Engineer: This site on a MucR family transcriptional regulator from Rhodobacterales mixes charged side chains with a proline-rich loop. An antibody Fv has to pair with those charges while covering a surface with few backbone donors.

The target: MSGTGAGDGSGRGLRPRPAVPVETSVTPDYIICLETGRKLVLLRRHLRERLNLTPEEYRRKWGLPPEYPMAAPNYARKRAQIYP

The starting Fv: VH: EVQLQQSGAELVRPGASVKLSCTASGFTFTNSVTHWVKQRPEQGLEWIGRIYPLLGDIRYAPKFQDKATITADTSSNTAYLQLSSLTSEDTAVYYCTRGRITSRQGVDYWGQGTTLTVSS VL: DIQMTQTTSSLSASLGDRVTISCRASQDVSDYLNWYQQKPDGTVKLLIYYINRLYSGVPSRFSGSGSGTDYSLTISNLEQEDIATYFCQQLGSYPYTFGGGTKVEIK

This is the structural model for those sequences.
Amino acid sequence: MSGTGAGDGSGRGLRPRPAVPVETSVTPDYIICLETGRKLVLLRRHLRERLNLTPEEYRRKWGLPPEYPMAAPNYARKRAQIYP
Amino acid sequence: EVQLQQSGAELVRPGASVKLSCTASGFTFTNSVTHWVKQRPEQGLEWIGRIYPLLGDIRYAPKFQDKATITADTSSNTAYLQLSSLTSEDTAVYYCTRGRITSRQGVDYWGQGTTLTVSS
Amino acid sequence: DIQMTQTTSSLSASLGDRVTISCRASQDVSDYLNWYQQKPDGTVKLLIYYINRLYSGVPSRFSGSGSGTDYSLTISNLEQEDIATYFCQQLGSYPYTFGGGTKVEIK
Repeated sequence: MSGTGAGDGSGRGLRPRPAVPVETSVTPDYIICLETGRKLVLLRRHLRERLNLTPEEYRRKWGLPPEYPMAAPNYARKRAQIYP
Repeated sequence: EVQLQQSGAELVRPGASVKLSCTASGFTFTNSVTHWVKQRPEQGLEWIGRIYPLLGDIRYAPKFQDKATITADTSSNTAYLQLSSLTSEDTAVYYCTRGRITSRQGVDYWGQGTTLTVSS
Repeated sequence: DIQMTQTTSSLSASLGDRVTISCRASQDVSDYLNWYQQKPDGTVKLLIYYINRLYSGVPSRFSGSGSGTDYSLTISNLEQEDIATYFCQQLGSYPYTFGGGTKVEIK
């Protein structure tokens, strides 16, 4: 999937079509990569290893806010409790 | 429809604590962040902090680190702002706001505000 | 902390005027810049997000522009209901600071 769009969630400008609707890509137990459609616990690792994208590049590509998580919420919560 | 219903006006004495509430409806509370904002007439708007309930992640502005405690109760879709050791500087209107996590809109809805008066 | 500066705290304009409100950031905010309208009764609404995106339901006479550290909100045809105070906010890095506000009045 080409990442040539420079849009946001409002639909400004051309944007490549995400693998799932952005609104459904975050669940408590997994995040669905908008590039690949894969269900993941660790999105940051997937972006780096499979796509060579930083979190900021990914958020910019898909029109995402800085608060968009890079790990599944339940995993991130457990990790924060262990490694403050 | 999206609503953020804030608790009523408070009149409190210096040195006390107060807990303000913000109840969400019309959207999935856990799929958003809740911010708190302070407004005094001549001081403008100050961001206090925010909570992302699904992550259990809380962030504070440095100025409010020792003044404010932000919590949430996901069973009642309610965020709270507790302010301790109140002084006249805490007299203000306090807003809760909805922050989006899947849209660049960011902070896109504001509660009606709660007036806190600390009698000095 | 990123300082957000609105140097004009108050302005008066006539109905139908074009009004421009400025906001400057002390450093880059990665385009996460919002504009809010606060009515005299205290009601606050989002007008513009991500520099120049119009929020749903906001009249098209409102527009945003800017790049780097300099941003503007423009009202192309001032109407009575536009009497309000306008704030910018950066959402690029914690703490998510606001400008000091610009109050718009009809003269």

Numbering is sequential along each chain. HC and LC mark the binder's heavy and light chains, and other residues are the target's. Where do we begin?

Analyst: All structures and binding outcomes here are computed, not measured. Initially, HC R50, LC Y94 and LC Y96 converge on E67, LC Y32 lies against P65 and P66, and HC L54 and HC L55 cover P73. Each candidate is compared with the template, our best design so far.

Engineer: How do LC Y50S and LC R53H, in CDR-L2, change binding?

Analyst: They leave predicted binding about as is. LC Y50 stops grazing R60, and LC R53's salt bridge to D8 disappears. New contacts elsewhere, including HC V33 against E67, may compensate. The template stays.

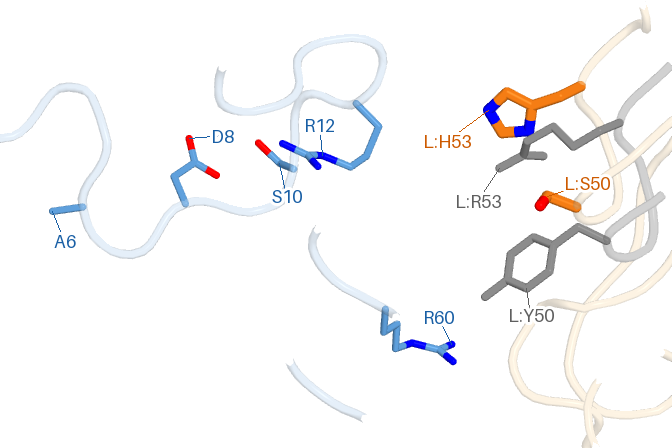
LC Y50S and R53H near D8, R12 and R60, with old side chains gray, new ones orange and target residues blue. Only one of the repeated predictions is pictured each time, with dashes for its possible hydrogen bonds; the text goes by what most predictions agree on, which may be fewer bonds.

Engineer: Would HC G56W with HC R104K be expected to raise or lower binding?

Analyst: Lower it, by prediction. HC G56, in CDR-H2, skims R77, while HC R104, in CDR-H3, rests against D8 and G63 and hydrogen-bonds to R60's backbone. The candidate has no reliable pose, so either tryptophan's bulk or the lost guanidinium could be responsible.

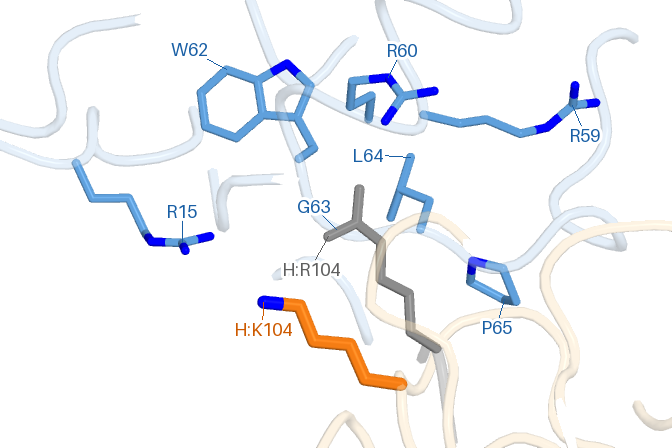
HC R104K near R60, G63 and L64.

Engineer: With HC N31R and HC L55D, does the binder become less sticky?

Analyst: No, it is predicted to be much stickier, and this becomes the template. HC 31, in CDR-H1, makes no lasting contact either way. In CDR-H2, aspartate keeps leucine's contact with P73 and adds A76. A negative charge may suit this helix, with R77 nearby, though no salt bridge appears and neither swap is isolated.

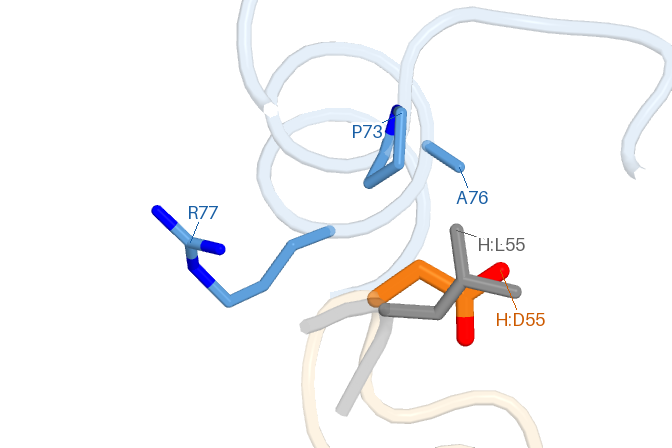
HC L55D beside P73, A76 and R77.

Engineer: Does HC R104F leave the target bound more firmly?

Analyst: No, far less firmly in the prediction. The arginine lies against G63 and L64, and with phenylalanine no dependable pose emerges. A broad aromatic ring may fit poorly against this turn.

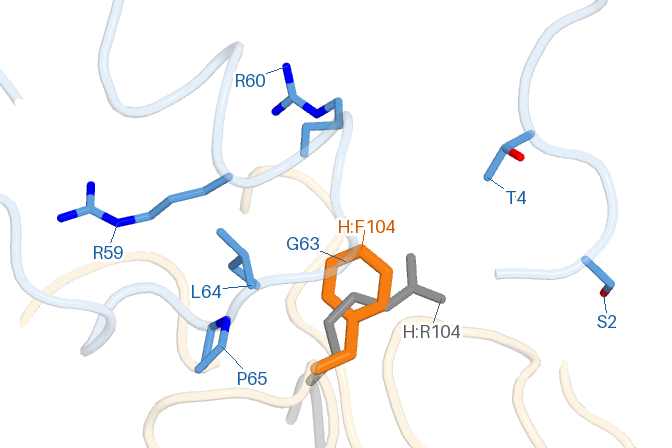
HC R104F near R60, G63 and L64.

Engineer: What do HC R50Y and HC S103Y do?

Analyst: They sharply erode predicted binding. HC R50, in CDR-H2, forms a salt bridge with E67, and HC S103 brushes P65. The candidate's placement is uncertain, but tyrosine cannot supply that positive charge and might also crowd CDR-H3.

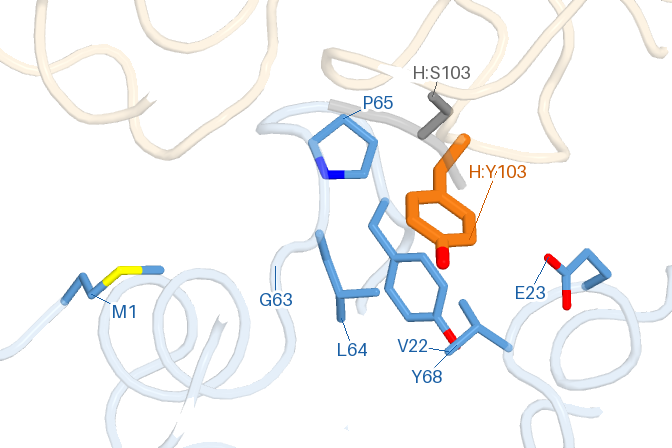
HC S103Y near L64, P65 and Y68.

Engineer: Is HC R104P with LC Y50A predicted to raise or lower binding?

Analyst: Raise it, as modelled, so both enter the template. Proline trades arginine's packing on G63 and L64 for a light touch on G63 and P65, and alanine drops tyrosine's faint contact with R60. Elsewhere, HC T102 reaches V26 and LC S30 hydrogen-bonds to E56. Compact proline may brace CDR-H3 without phenylalanine's bulk, but the credit belongs to the pair.

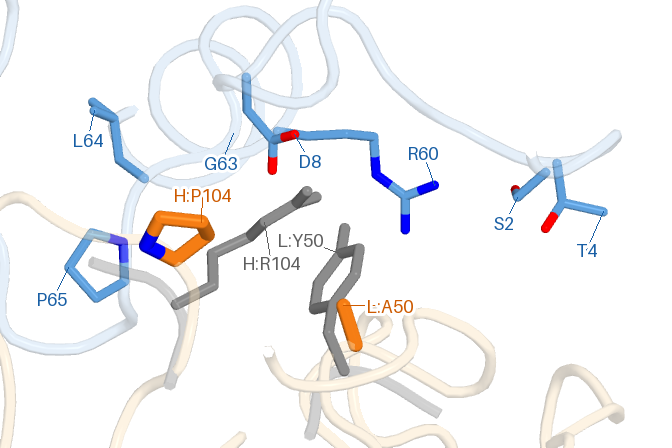
HC R104P and LC Y50A near R60, G63 and P65.

Engineer: Does LC L91I, in CDR-L3, make the binder less sticky?

Analyst: Yes, less sticky as modelled. Leucine packs against P66, which isoleucine hardly reaches. Despite gains elsewhere, the HC R50 bridge to E67 and the HC Y52 contact with P73 also go. Branching closer to the backbone seems to alter how the binder sits.

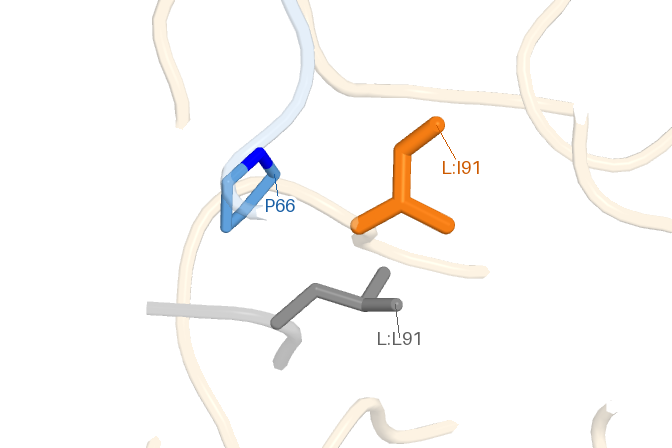
LC L91I beside P66.

Engineer: Is the target held more firmly with LC R53N and LC Y96M?

Analyst: No, the predicted hold is much weaker. Asparagine loses the bridge to D8, though it removes a like charge near R15. Methionine, lacking the hydroxyl of CDR-L3's Y96, gives up the hydrogen bond and most packing with E67. The bridges from HC R50 to E67 and LC D31 to R60 vanish too. Losing the D8 bridge was tolerated earlier, so I suspect the tyrosine matters more.

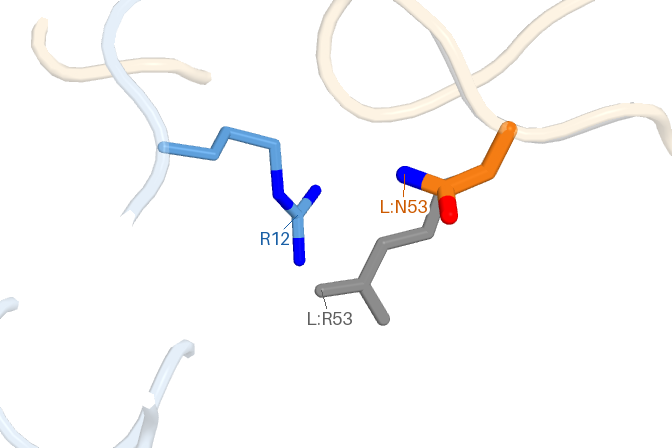
LC R53N near R12, with the old binder overlaid on the new pose.

Engineer: How do HC R31S and LC Y32N affect binding?

Analyst: They greatly erode it, by prediction. Neither residue at HC 31 makes steady contact. LC Y32, in CDR-L1, hydrogen-bonds to L64's backbone and covers P65 and P66; asparagine does neither, and the bridges to E67 and R60 disappear. Aromatic rings pack well against proline, so the lost ring is the likelier cause.

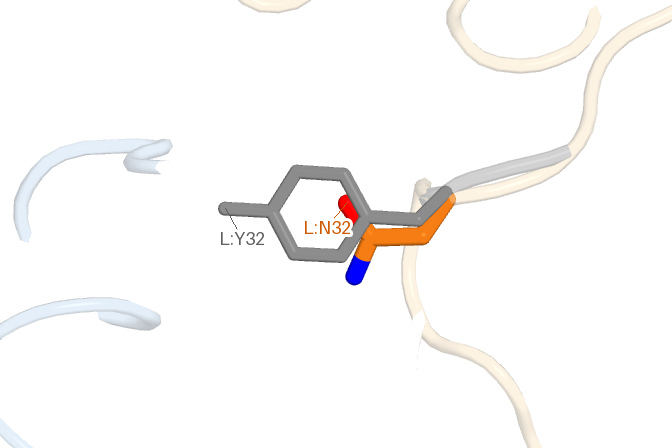
LC Y32N, with the old binder overlaid on the new pose and no target residue close enough to show.

Engineer: Would HC R100D, in CDR-H3, be expected to raise or lower binding?

Analyst: Raise it, the predictions say, and it joins the template. Arginine grazes P65 and E67, aspartate only P65, while neighboring HC I101 gains packing against V26 and P69. The charge reversal creates no salt bridge to the target, so the benefit may come indirectly through loop shape.

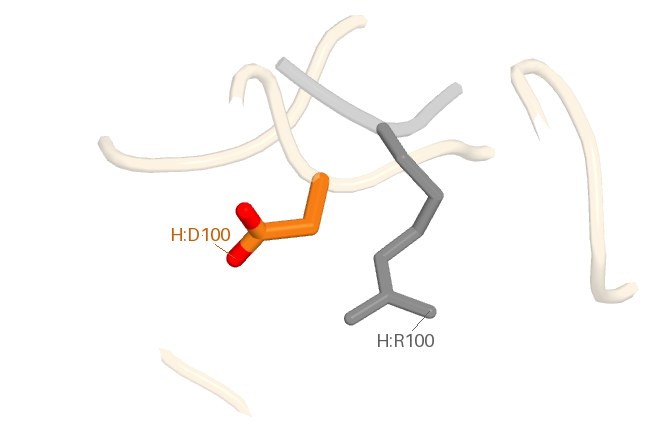
HC R100D, with no target residue close enough to show.

Engineer: With HC S103G and HC Q105S, is the binder less sticky?

Analyst: No, it is expected to be about equally sticky, so the template stands. HC 103 still brushes P65, and HC 105 has no lasting contact either way. LC L91 picks up packing on P66, perhaps offset by LC R53 approaching the like-charged R15.

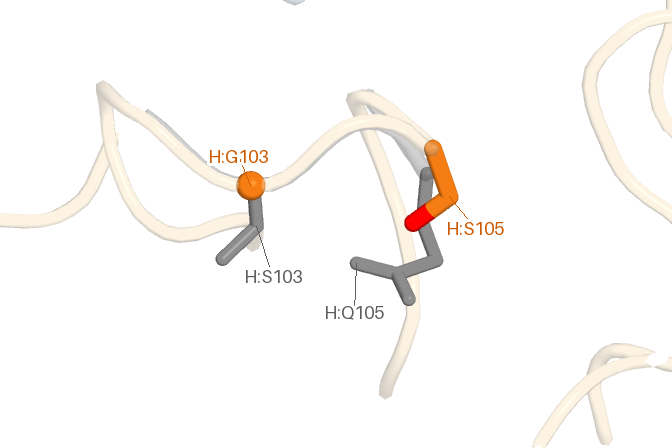
HC S103G and Q105S, with no target residue near enough to draw.

Engineer: Does HC T34Y with HC S103G give a firmer hold?

Analyst: Yes, firmer as computed, and both carry forward. HC 34, in CDR-H1, makes no steady target contact before or after, and glycine skims P65 as serine does. LC L91 gains packing on P66, but it also does so in the previous candidate, so the contacts don't explain the improvement.

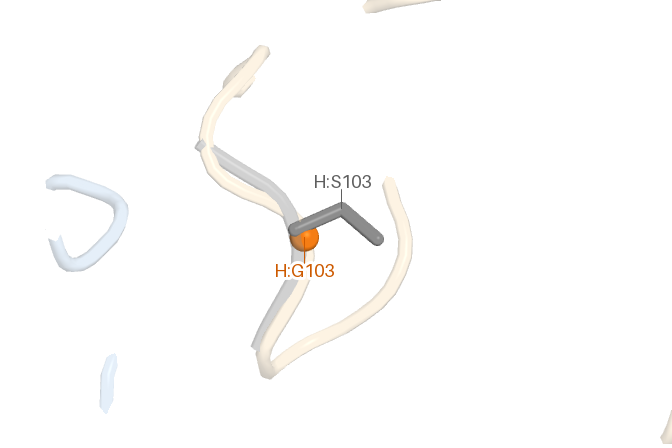
HC S103G, with no target residue within drawing range.

Engineer: What do HC D55F and HC D100R do to binding?

Analyst: They are predicted to erode it severely. HC D55 rests on P73 and HC D100 grazes P65, whereas the candidate has no trustworthy pose. Restoring arginine undoes a favorable swap, and phenylalanine may be too bulky beside P73, but their shares are unclear.

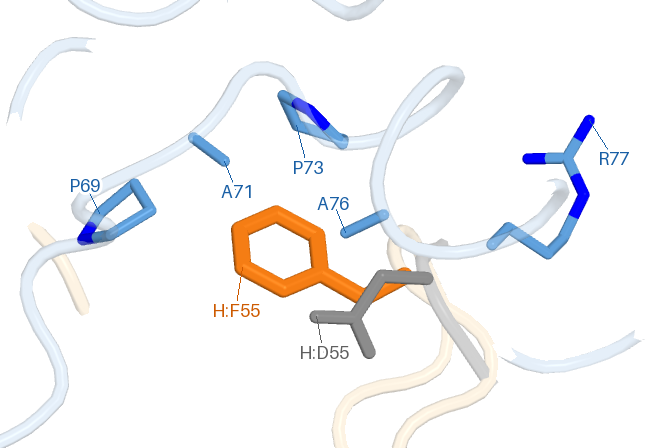
HC D55F near P73, A76 and R77.

Engineer: Is HC G106D with LC S30T expected to raise or lower binding?

Analyst: Lower it greatly, according to the prediction. HC G106, in CDR-H3, lightly touches P65 and P66, and LC S30, in CDR-L1, grazes R60. The candidate cannot be placed with confidence. Aspartate might crowd the prolines or repel E67, although threonine could contribute.

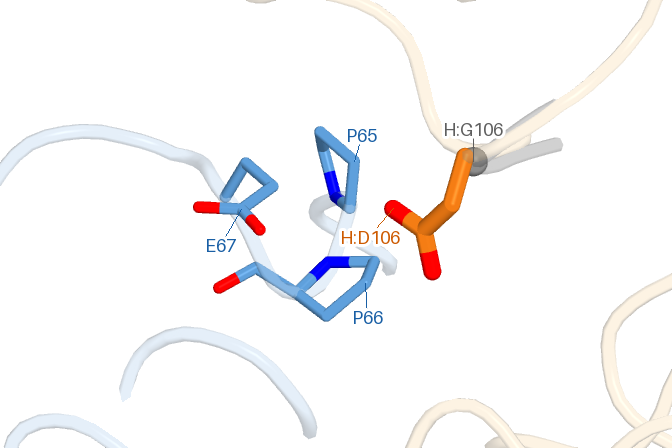
HC G106D near P65, P66 and E67, with the variant overlaid on the template's pose.

Engineer: Do HC R50H and LC Y96E make it less sticky?

Analyst: Yes, far less sticky in the model, with no reliable pose. Both original residues press against E67, arginine adding a salt bridge and tyrosine a hydrogen bond. Histidine is shorter and mostly neutral, and glutamate would plausibly repel E67.

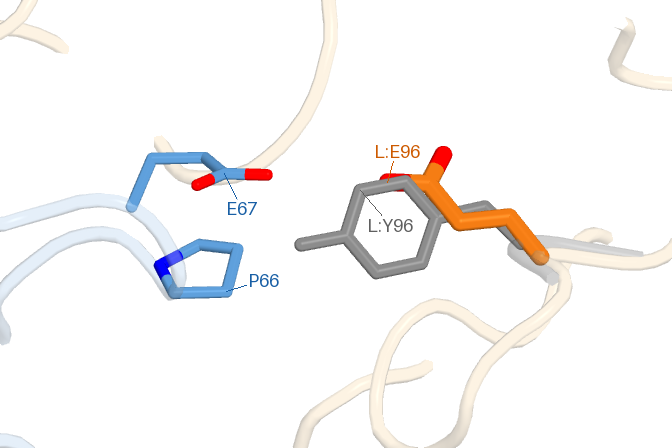
LC Y96E near P66 and E67, with the variant overlaid on the template's pose.

Engineer: Does HC R31Q leave the target more firmly bound?

Analyst: No, about as firmly by prediction, so arginine stays. In this template it hydrogen-bonds to E23's backbone, while glutamine makes no steady contact. That bond appears dispensable, hinting that HC L55D mattered more in their earlier pairing.

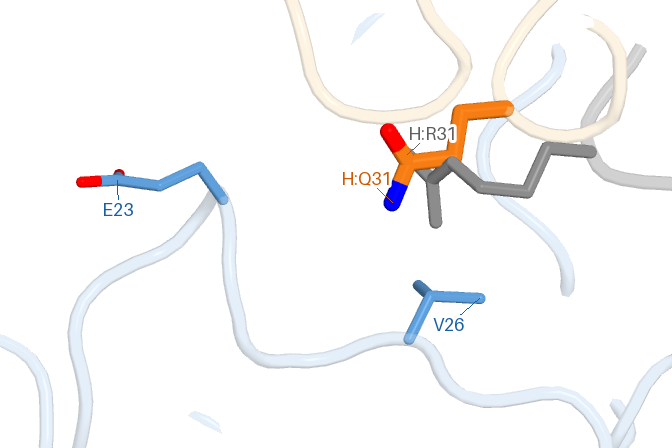
HC R31Q near E23 and V26.

Engineer: How do HC I101L and HC T102L, in CDR-H3, change binding?

Analyst: They strongly erode predicted binding. HC 101 keeps E67 but loses P69. HC T102 nestles among V22, E23, V26 and Y68, whereas leucine retains only E23. The original beta-branched shapes seem to fit better, though the swaps aren't separated.

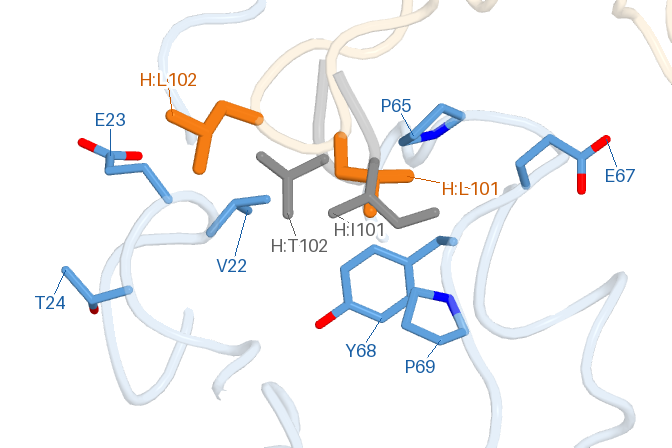
HC I101L and T102L near V22, E23, E67, Y68 and P69.

Engineer: Which design comes out best overall?

Analyst: The one carrying HC N31R, T34Y, L55D, R100D, S103G and R104P, plus LC Y50A. It has a confidently modelled interface and is predicted to bind far better than the start.

Its sequences: VH: EVQLQQSGAELVRPGASVKLSCTASGFTFTRSVYHWVKQRPEQGLEWIGRIYPLDGDIRYAPKFQDKATITADTSSNTAYLQLSSLTSEDTAVYYCTRGDITGPQGVDYWGQGTTLTVSS VL: DIQMTQTTSSLSASLGDRVTISCRASQDVSDYLNWYQQKPDGTVKLLIYAINRLYSGVPSRFSGSGSGTDYSLTISNLEQEDIATYFCQQLGSYPYTFGGGTKVEIK

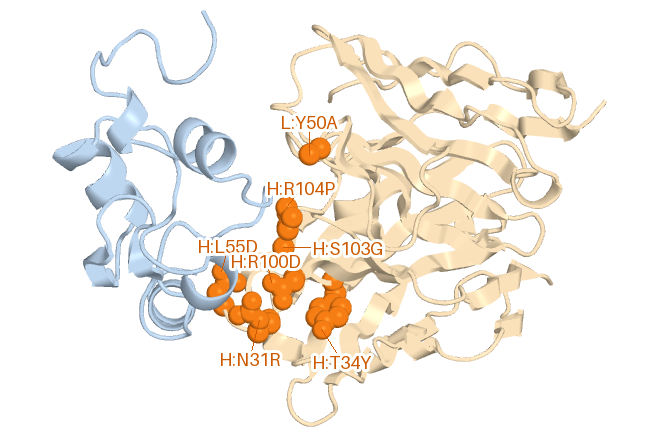
The whole final complex, with the target pale blue, the binder pale orange and side chains that differ from the start as orange spheres.

Engineer: What does this target want from a binder?

Analyst: The predictions favor surrounding E67 with a positive charge at HC 50 and tyrosine hydroxyls at LC 94 and LC 96. The P65 and P66 stretch suits an aromatic ring at LC 32 and leucine at LC 91, while LC D31 pairs with R60. Beta-branched HC I101 and HC T102 fit the patch spanning V22, V26, Y68 and P69, and HC Y52, L54 and D55 cover P73.

In CDR-H3, the predictions favor aspartate over arginine at HC 100, and designs with compact residues at HC 103, 104 and 106. They argue against phenylalanine at HC 104, stripping E67 of its partners or placing acid beside it. Many swaps come in pairs, so most single-position preferences remain inferences.